A minibinder against Rhodococcus chorismate mutase

Target, chorismate mutase from Rhodococcus: MTVTSETFTPNPTALAGTAELDHVFDEIDRVDAEIVAAIRRRTGLAHHAGRLRRAGHGTVPAHTRREMAVLARFTAALGRDGSALAATLLRLGRDPLADAATYGQD

Starting binder, 84 residues: NSPDIEITVEKIGGKHHATVKALKDPLPLQLIELTFRNADGNEVELDFESNSVKEIKEMTDEVLHFADSNGFDLISLTATEVKQ

Structure prediction before any mutation:
């Protein structure tokens, strides 16, 4: 007779399914970290591009067409949710709060 | 103090079109800003700079066509002189 406390083992199929689910969640966590990192990099590049445009570099129509292309690309890939994501990314790239406007004066 | 440019947007046959008239010659560099909102409440700002009536009309129409095709409604259009 197997010692119940020592051999207390869940159903092997349930254990395999639980291990597979844990692996999927771990992979999602890694992908989420990649997404956050990509967003931060995109935001920094957009801010740098904005500084270059204000300094007179590049063509003005090209910037606007690039932003429309971003919206179109995300919408084509992800539908309405893609439009929402792209709109947010464009706002992050233009957010004046990235320049740290201080409201709490001391 | 005089405005530099007049821009009018009309909806004709379900599509938006711009009419652009320069009020100064030469036209100073303008920052054109268009703000849109879709049915889900997402707001998008698209902008460009130009000192050409032809380019301003063409780009504004292109942006308006994009908005029409993607379900965005225009909520503001502004033109501001850019000091150089």
């Amino acid at each position: 007779m197997t010692v119940t406390s020592e051999t207390f083992t869940p159903n092997p199929t349930a254990l395999a399914g639980t291990a597979e689910l844990d692996h999927v969640f771990d992979e999602i966590d890694r992908v989420d970290a990649e997404i956050v990192a990509a967003i931060r990099r995109r935001t920094g590049l957009a801010h740098h591009a904005g500084r270059l445009r204000r300094a007179g570099h590049g063509t003005v129509p090209a910037h606007t067409r690039r932003e429309m292309a971003v919206l179109a690309r995300f919408t084509a890939a992800l539908g309405r949710d893609g439009s929402a994501l792209a709109a947010t990314l464009l706002r992050l790239g233009r957010d004046p709060l990235a320049d740290a406007a201080t409201y709490g004066q001391d | 103090n005089s405005p530099d440019i007049e821009i009018t947007v009309e909806k004709i046959g379900g599509k938006h079109h711009a009419t652009v008239k320069a009020l100064k010659d030469p036209l100073p560099l303008q920052l054109i800003e268009l703000t849109f909102r879709n049915a889900d409440g997402n707001e998008v700002e698209l902008d460009f700079e130009s000192n050409s009536v032809k380019e301003i009309k063409e780009m504004t129409d292109e942006v308006l066509h994009f908005a029409d095709s993607n379900g965005f409604d225009l909520i503001s259009l502004t033109a501001t002189e850019v000091k150089q």

The site is a helical surface of the target, where nonpolar side chains such as Val60, Met68 and Leu71 lie among charged ones, including Arg65, Arg80 and Arg94. The binder meets it with its fourth strand, its first helix and a loop. All structures and binding outcomes here come from computation, not experiment. Each variant is made from the current lead, initially the starting binder, and compared with it. Swaps always refer to binder residues.

E45A+V63K alters Glu45 on the strand, which makes a backbone hydrogen bond to target Arg94, and Val63 on the helix, which rests against target Met68. The variant is predicted to bind worse, and the model cannot place it reliably. A charge beside the nonpolar methionine may be costly, though the two swaps cannot be separated.

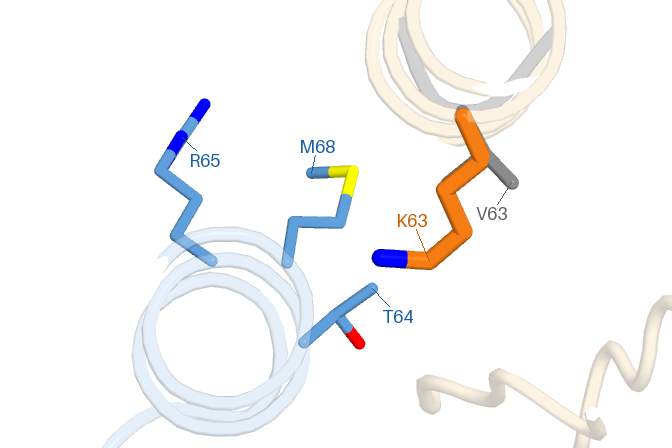
V63K, overlaid on the earlier design's pose, with the old side chain gray, the new one orange and target Thr64, Arg65 and Met68 blue. These views use one predicted model apiece and draw its polar contacts as dashes; the discussion ignores those that don't recur across predictions.

L46F enlarges a strand leucine that touches target Met68. The modelled interaction gets stronger, and this variant becomes the current lead. Phe46 reaches target Thr64 and Glu67 as well as Met68, suggesting that the ring covers the surface more fully. Binder Phe72 now meets target Leu71, while binder Val44 leaves it and binder Glu55 leaves target Pro61.

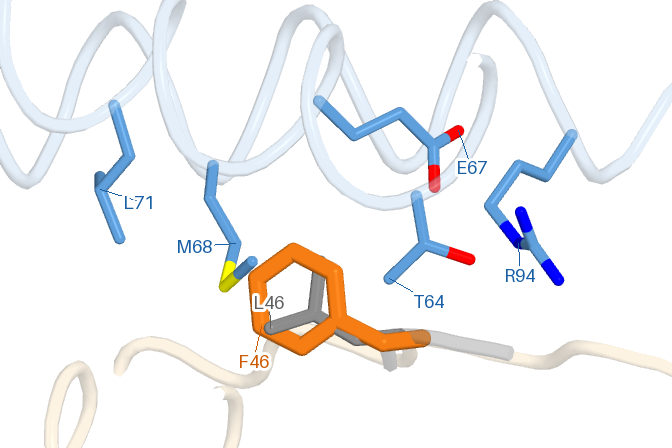
L46F with target Thr64, Glu67, Met68, Leu71 and Arg94.

V44F+E45V changes neighbors on the strand: Val44 sits against target Ala87, and Glu45 now only grazes target Glu67 and Arg94. Predicted binding is far weaker. Phe44 touches target Leu71, Ser83 and Ala87, and Val45 makes a backbone hydrogen bond to Arg94, so the contacts do not explain the loss.

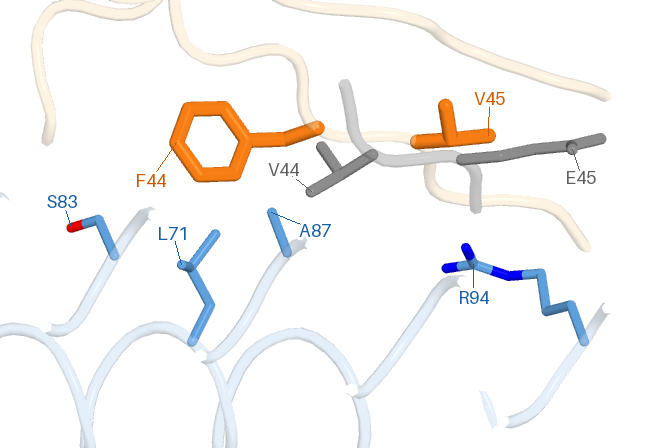
V44F+E45V with target Leu71, Ser83, Ala87 and Arg94.

E45R+F46S replaces the lightly engaged Glu45 and the ring lying on target Thr64, Glu67 and Met68. This variant ranks far worse, with no dependable bound structure. Serine probably leaves the patch uncovered, and the new arginine may also repel target Arg94.

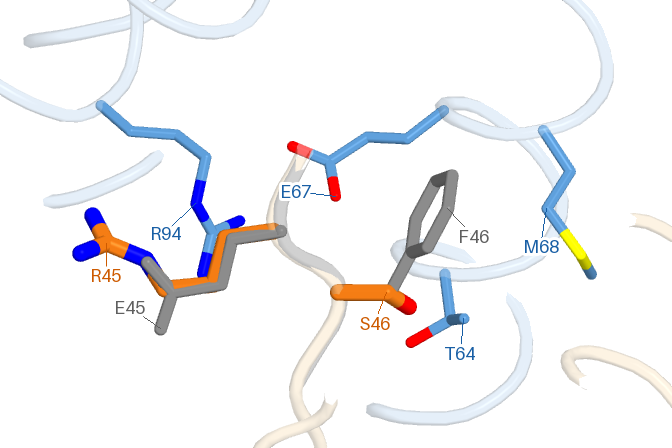
E45R+F46S, overlaid on the earlier design's pose, with target Thr64, Glu67, Met68 and Arg94.

E49D+M59I shortens a strand glutamate that brushes target Val60 and replaces a helix methionine resting on target Pro61 and Thr64. By the model, the variant is less likely to bind. Both positions keep their partners, although binder Val44 loses target Ala87. Branched isoleucine may fit less well than flexible methionine, but either swap could be responsible.

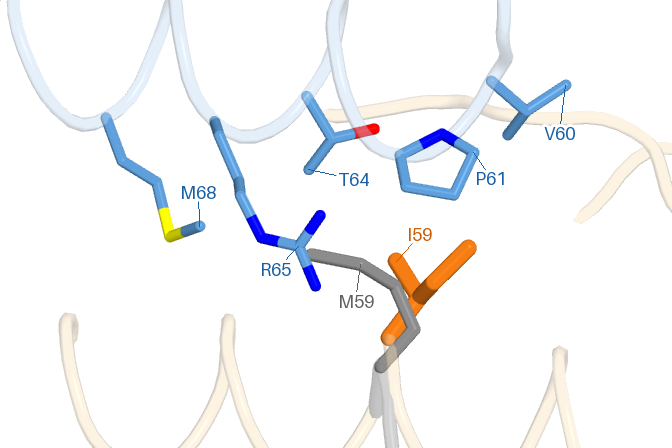
M59I with target Val60, Pro61, Thr64, Arg65 and Met68.

F72V shrinks the loop phenylalanine that leans on target Leu71. The modelled interaction gets much weaker, and the binder's placement becomes uncertain. Valine is also nonpolar, but may be too short to reach the leucine from this loop.

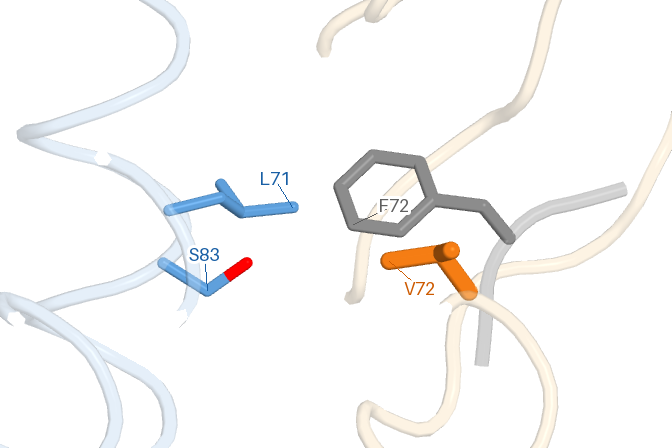
F72V with target Leu71 and Ser83.

E49D+E62K combines the shortening near target Val60 with a charge reversal on the helix, where Glu62 lies against target Arg65 and Met68 and forms a salt bridge with the arginine. The variant is predicted to bind far worse and has no reliable pose. Lysine facing arginine is a likely cause, although that swap is not tested alone.

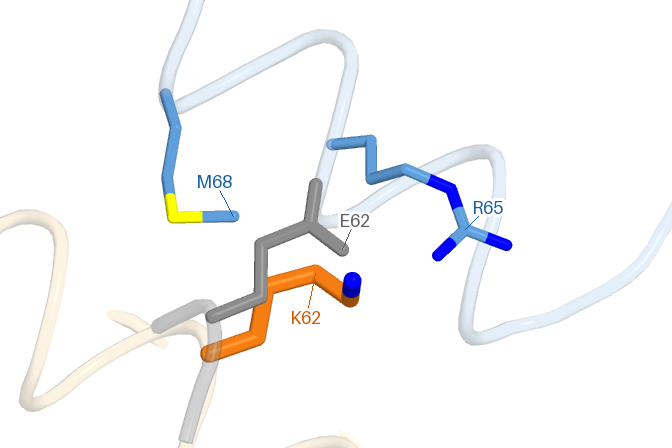
E62K with target Arg65 and Met68.

F66Y adds a hydroxyl to a helix ring seated on target Met68, Leu71 and Ala72. Predicted binding is much weaker, and no convincing complex emerges. These nonpolar neighbors probably offer the hydroxyl little in exchange for the water it must shed.

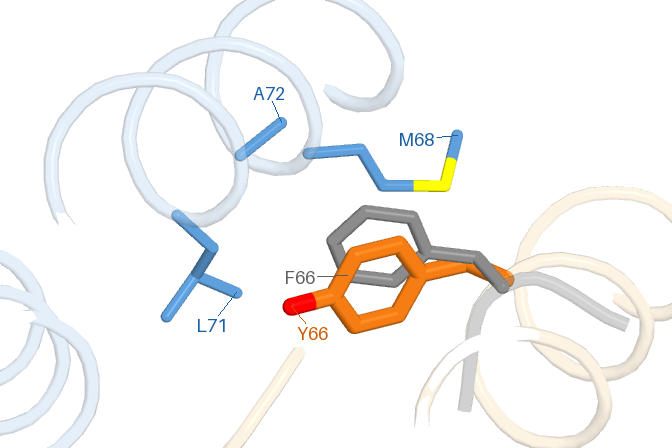
F66Y with target Met68, Leu71 and Ala72.

D40Q+E43R changes Asp40, a loop residue salt-bridged to target Arg80, and Glu43, a strand residue that skims target Ala87. The variant ranks far worse and cannot be placed with confidence. Losing the ion pair, adding positive charge near an arginine-rich surface, or both may account for this.

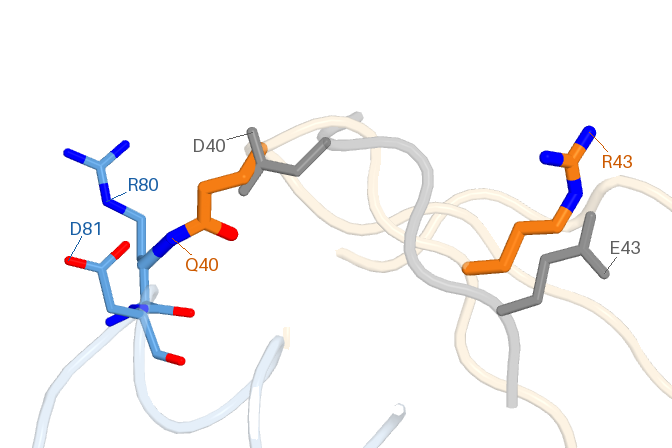
D40Q+E43R with target Arg80 and Asp81.

N42T+E45L alters the strand at Asn42, which contacts target Ala84, and at Glu45, at the edge of target Glu67 and Arg94. The variant is predicted to bind better, and both swaps join L46F in the current lead. Thr42 lightly touches target Ser83, Ala84 and Ala87. Leu45 makes a backbone hydrogen bond to Arg94 and lies against it, plausibly along the arginine's hydrocarbon stem, though neither swap can take sole credit. Binder Asp47 meanwhile loses its salt bridge to Arg94 and sits near the similarly charged target Glu67.

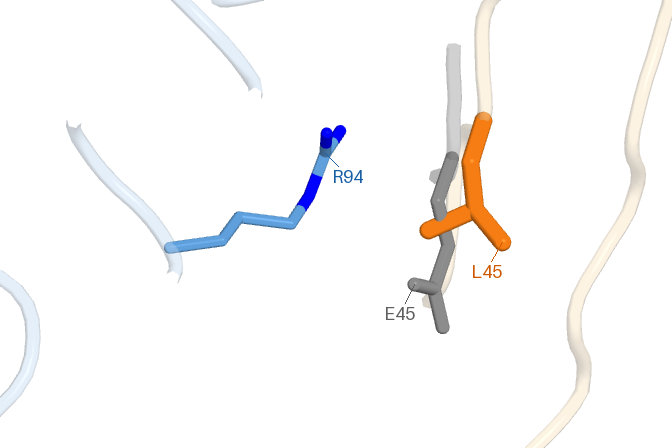
E45L with target Arg94.

D40W replaces the loop aspartate that both touches target Arg80 and pairs with its charge. Predicted binding is about the same, so the current lead keeps Asp40. Trp40 lies against the arginine, and contact with its broad ring may make up for the salt bridge.

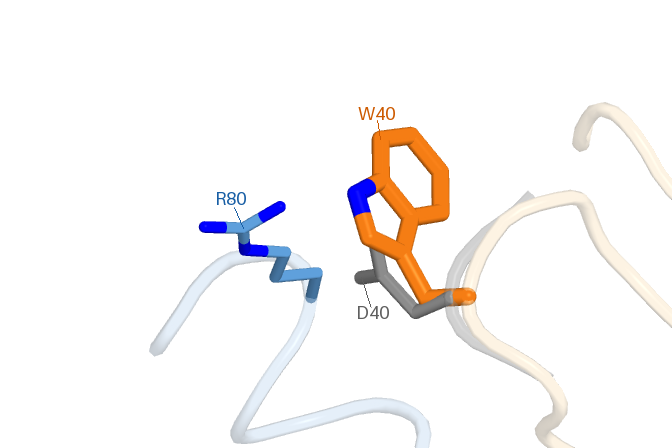
D40W with target Arg80.

E49I puts a nonpolar side chain where glutamate only brushes target Val60. The model makes this variant far less likely to bind. Ile49 has the same marginal contact, and binder Asp47 gains a salt bridge to target Arg53. Neither observation explains the drop.

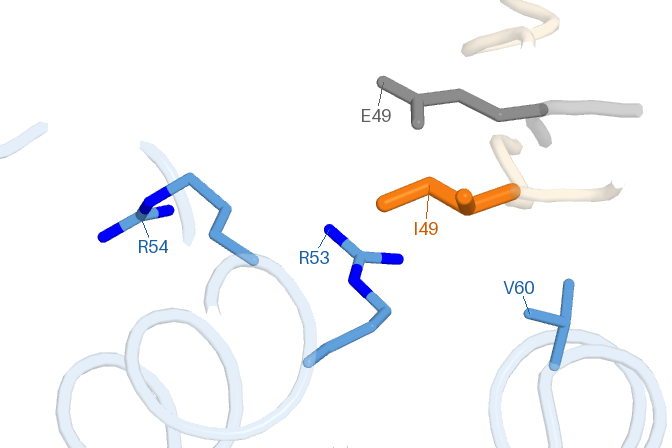
E49I with target Arg53, Arg54 and Val60.

M59Q replaces the helix methionine, now against target Pro61, Thr64 and Arg65, with a polar residue of similar length. The modelled interaction gets far weaker. Gln59 touches target Val60 and Pro61 and hydrogen-bonds to Thr64. Binder Asp47 regains its salt bridge with target Arg94 but loses its backbone bond to Thr64, while binder Val63 and Phe66 lose target Met68 and Ala72, respectively. The new polar contacts apparently do not repay the disturbed packing.

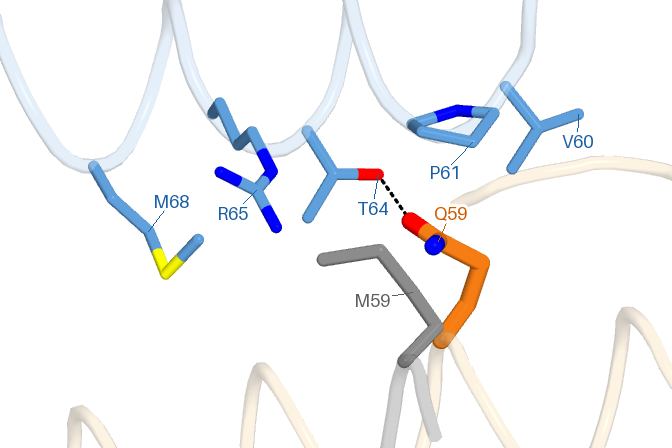
M59Q with target Val60, Pro61, Thr64, Arg65 and Met68.

F46L returns leucine to the strand position whose ring now covers target Glu67 and Met68. The variant ranks far worse. Leu46 touches both, and target Leu71 too, but binder Phe72 loses Leu71 and binder Phe66 loses target Ala72. Binder Asp40 gives up its salt bridge and approaches the acidic target Asp81, while binder Asn38 gains a hydrogen bond to target Ser83. The ring seems to help seat the wider interface.

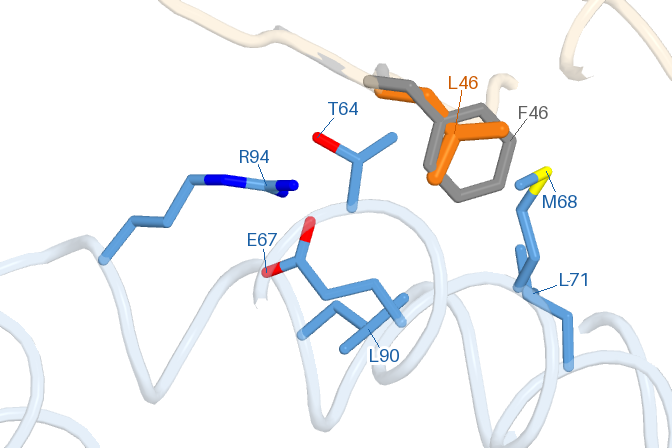
F46L with target Thr64, Glu67, Met68, Leu71, Leu90 and Arg94.

F66L puts a smaller nonpolar residue in place of the helix ring spanning target Met68, Leu71 and Ala72. Predicted binding is far weaker. Leu66 reaches only Met68, and binder Glu62 no longer nestles against target Arg65 and Met68. Taken with F66Y, this suggests a need for a side chain both broad and nonpolar.

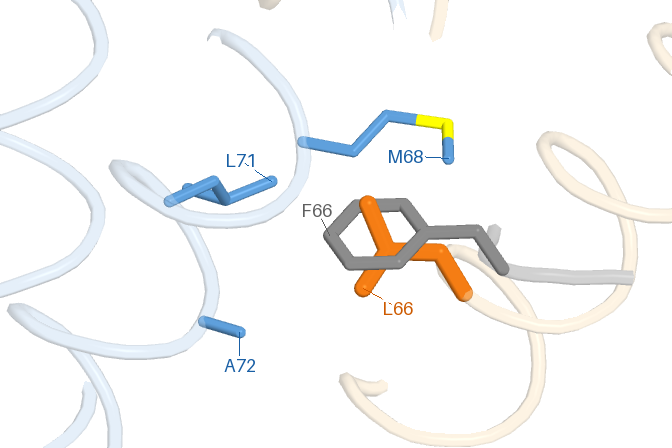
F66L with target Met68, Leu71 and Ala72.

L45E+F46L restores the starting residues where Leu45 lies on target Arg94 and Phe46 on target Glu67 and Met68. The variant is predicted to bind worse. Glu45 keeps just the backbone hydrogen bond, Leu46 touches just Met68, and binder Phe72 loses target Leu71. Reduced packing is a plausible cause. Yet the loss is smaller than with F46L alone, so leucine at 45 is not preferable to glutamate in every setting.

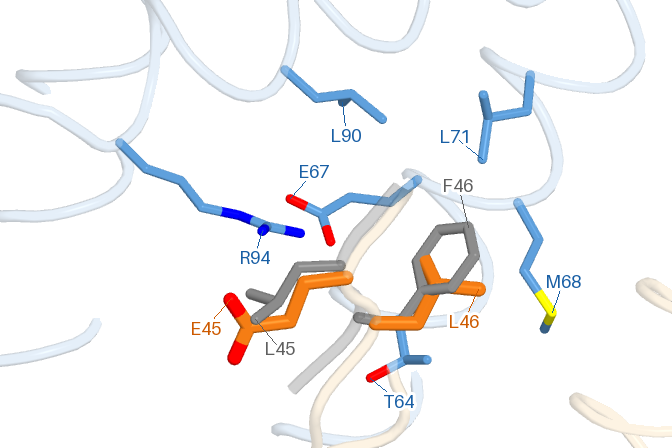
L45E+F46L with target Thr64, Glu67, Met68, Leu71, Leu90 and Arg94.

F72A trims the loop ring on target Leu71 to a methyl group. By the model, the variant is much less likely to bind, and its position on the target is unresolved. As with valine, the side chain probably lacks the reach.

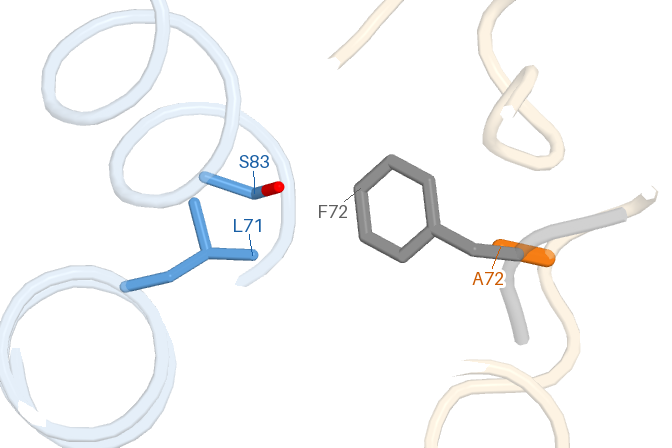
F72A with target Leu71 and Ser83.

L45M+N70M changes the strand leucine on target Arg94 and a helix asparagine that has no consistent target contact. The modelled interaction gets stronger, and the variant becomes the current lead. Met45 preserves both the packing and the backbone bond with Arg94, while Met70 reaches target Leu71, Ala72 and Thr75. Extending the nonpolar face of the helix is a likely reason, although the swaps are not tested separately.

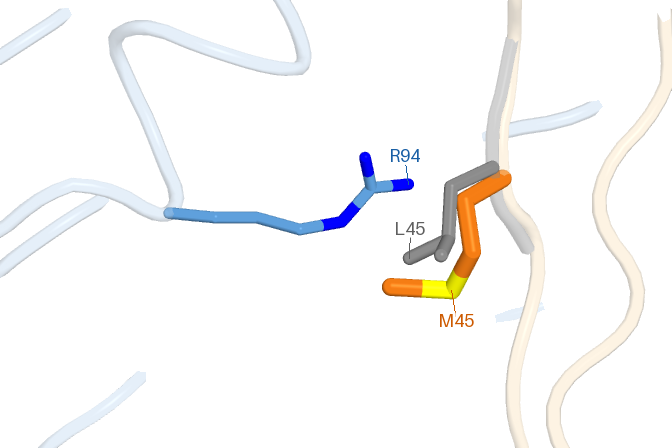
L45M with target Arg94.

N38W+D40R alters Asn38 on the third strand, which grazes target Arg80, and Asp40, which forms a salt bridge with it. The variant ranks far worse. Trp38 lies on Arg80 and Arg40 pairs with target Asp81, but binder Met70 loses target Leu71. A positive charge near Arg80 may cost more than the new ion pair supplies, or the bulky tryptophan may shift the binder.

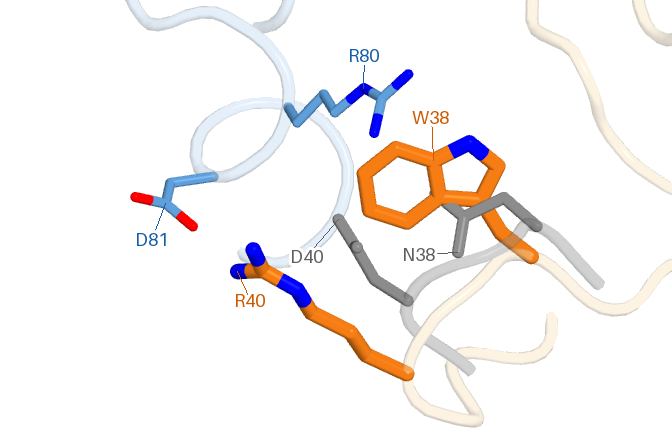
N38W+D40R with target Arg80 and Asp81.

The best design of the series carries N42T+E45M+L46F+N70M. It ranks far better than the start, and its interface is predicted with confidence.

Its sequence: NSPDIEITVEKIGGKHHATVKALKDPLPLQLIELTFRNADGTEVMFDFESNSVKEIKEMTDEVLHFADSMGFDLISLTATEVKQ

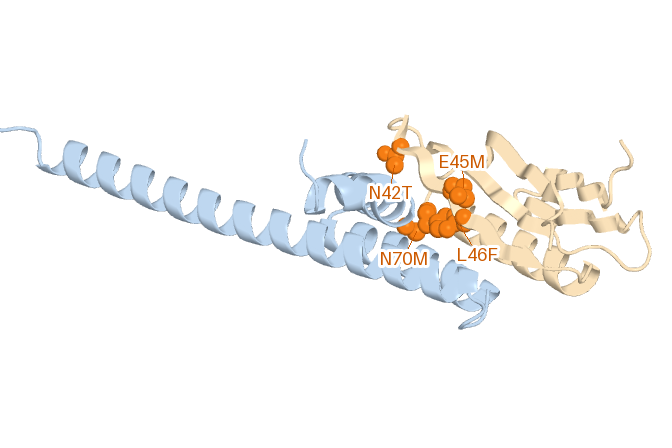
The whole final complex, with the target pale blue, the binder pale orange and the side chains that differ from the start as orange spheres.

The predictions favor a binder that covers target Met68, Leu71 and Ala72 with large nonpolar side chains. Phenylalanines at binder positions 46, 66 and 72 have the clearest support, since every single swap away from them is strongly disfavored. Binder Val44, Val63 and Met70 surround this core, and Met59 extends the packing to target Pro61 and Thr64. Along the strand, the best design makes backbone hydrogen bonds from Asp47 to target His63 and Thr64, and from Met45 to target Arg94. Leucine or methionine at 45 also packs against that arginine, though the evidence for each comes from paired swaps.

Around the core, the predictions favor keeping binder Glu62 opposite target Arg65 and binder Asp40 opposite target Arg80, where tryptophan serves about equally well. They argue against smaller residues at the three phenylalanines, a hydroxyl on the ring at 66, glutamine at 59 and isoleucine at 49. Added lysine or arginine also looks best avoided on this arginine-rich surface: every variant introducing one ranks worse, although always alongside a second swap.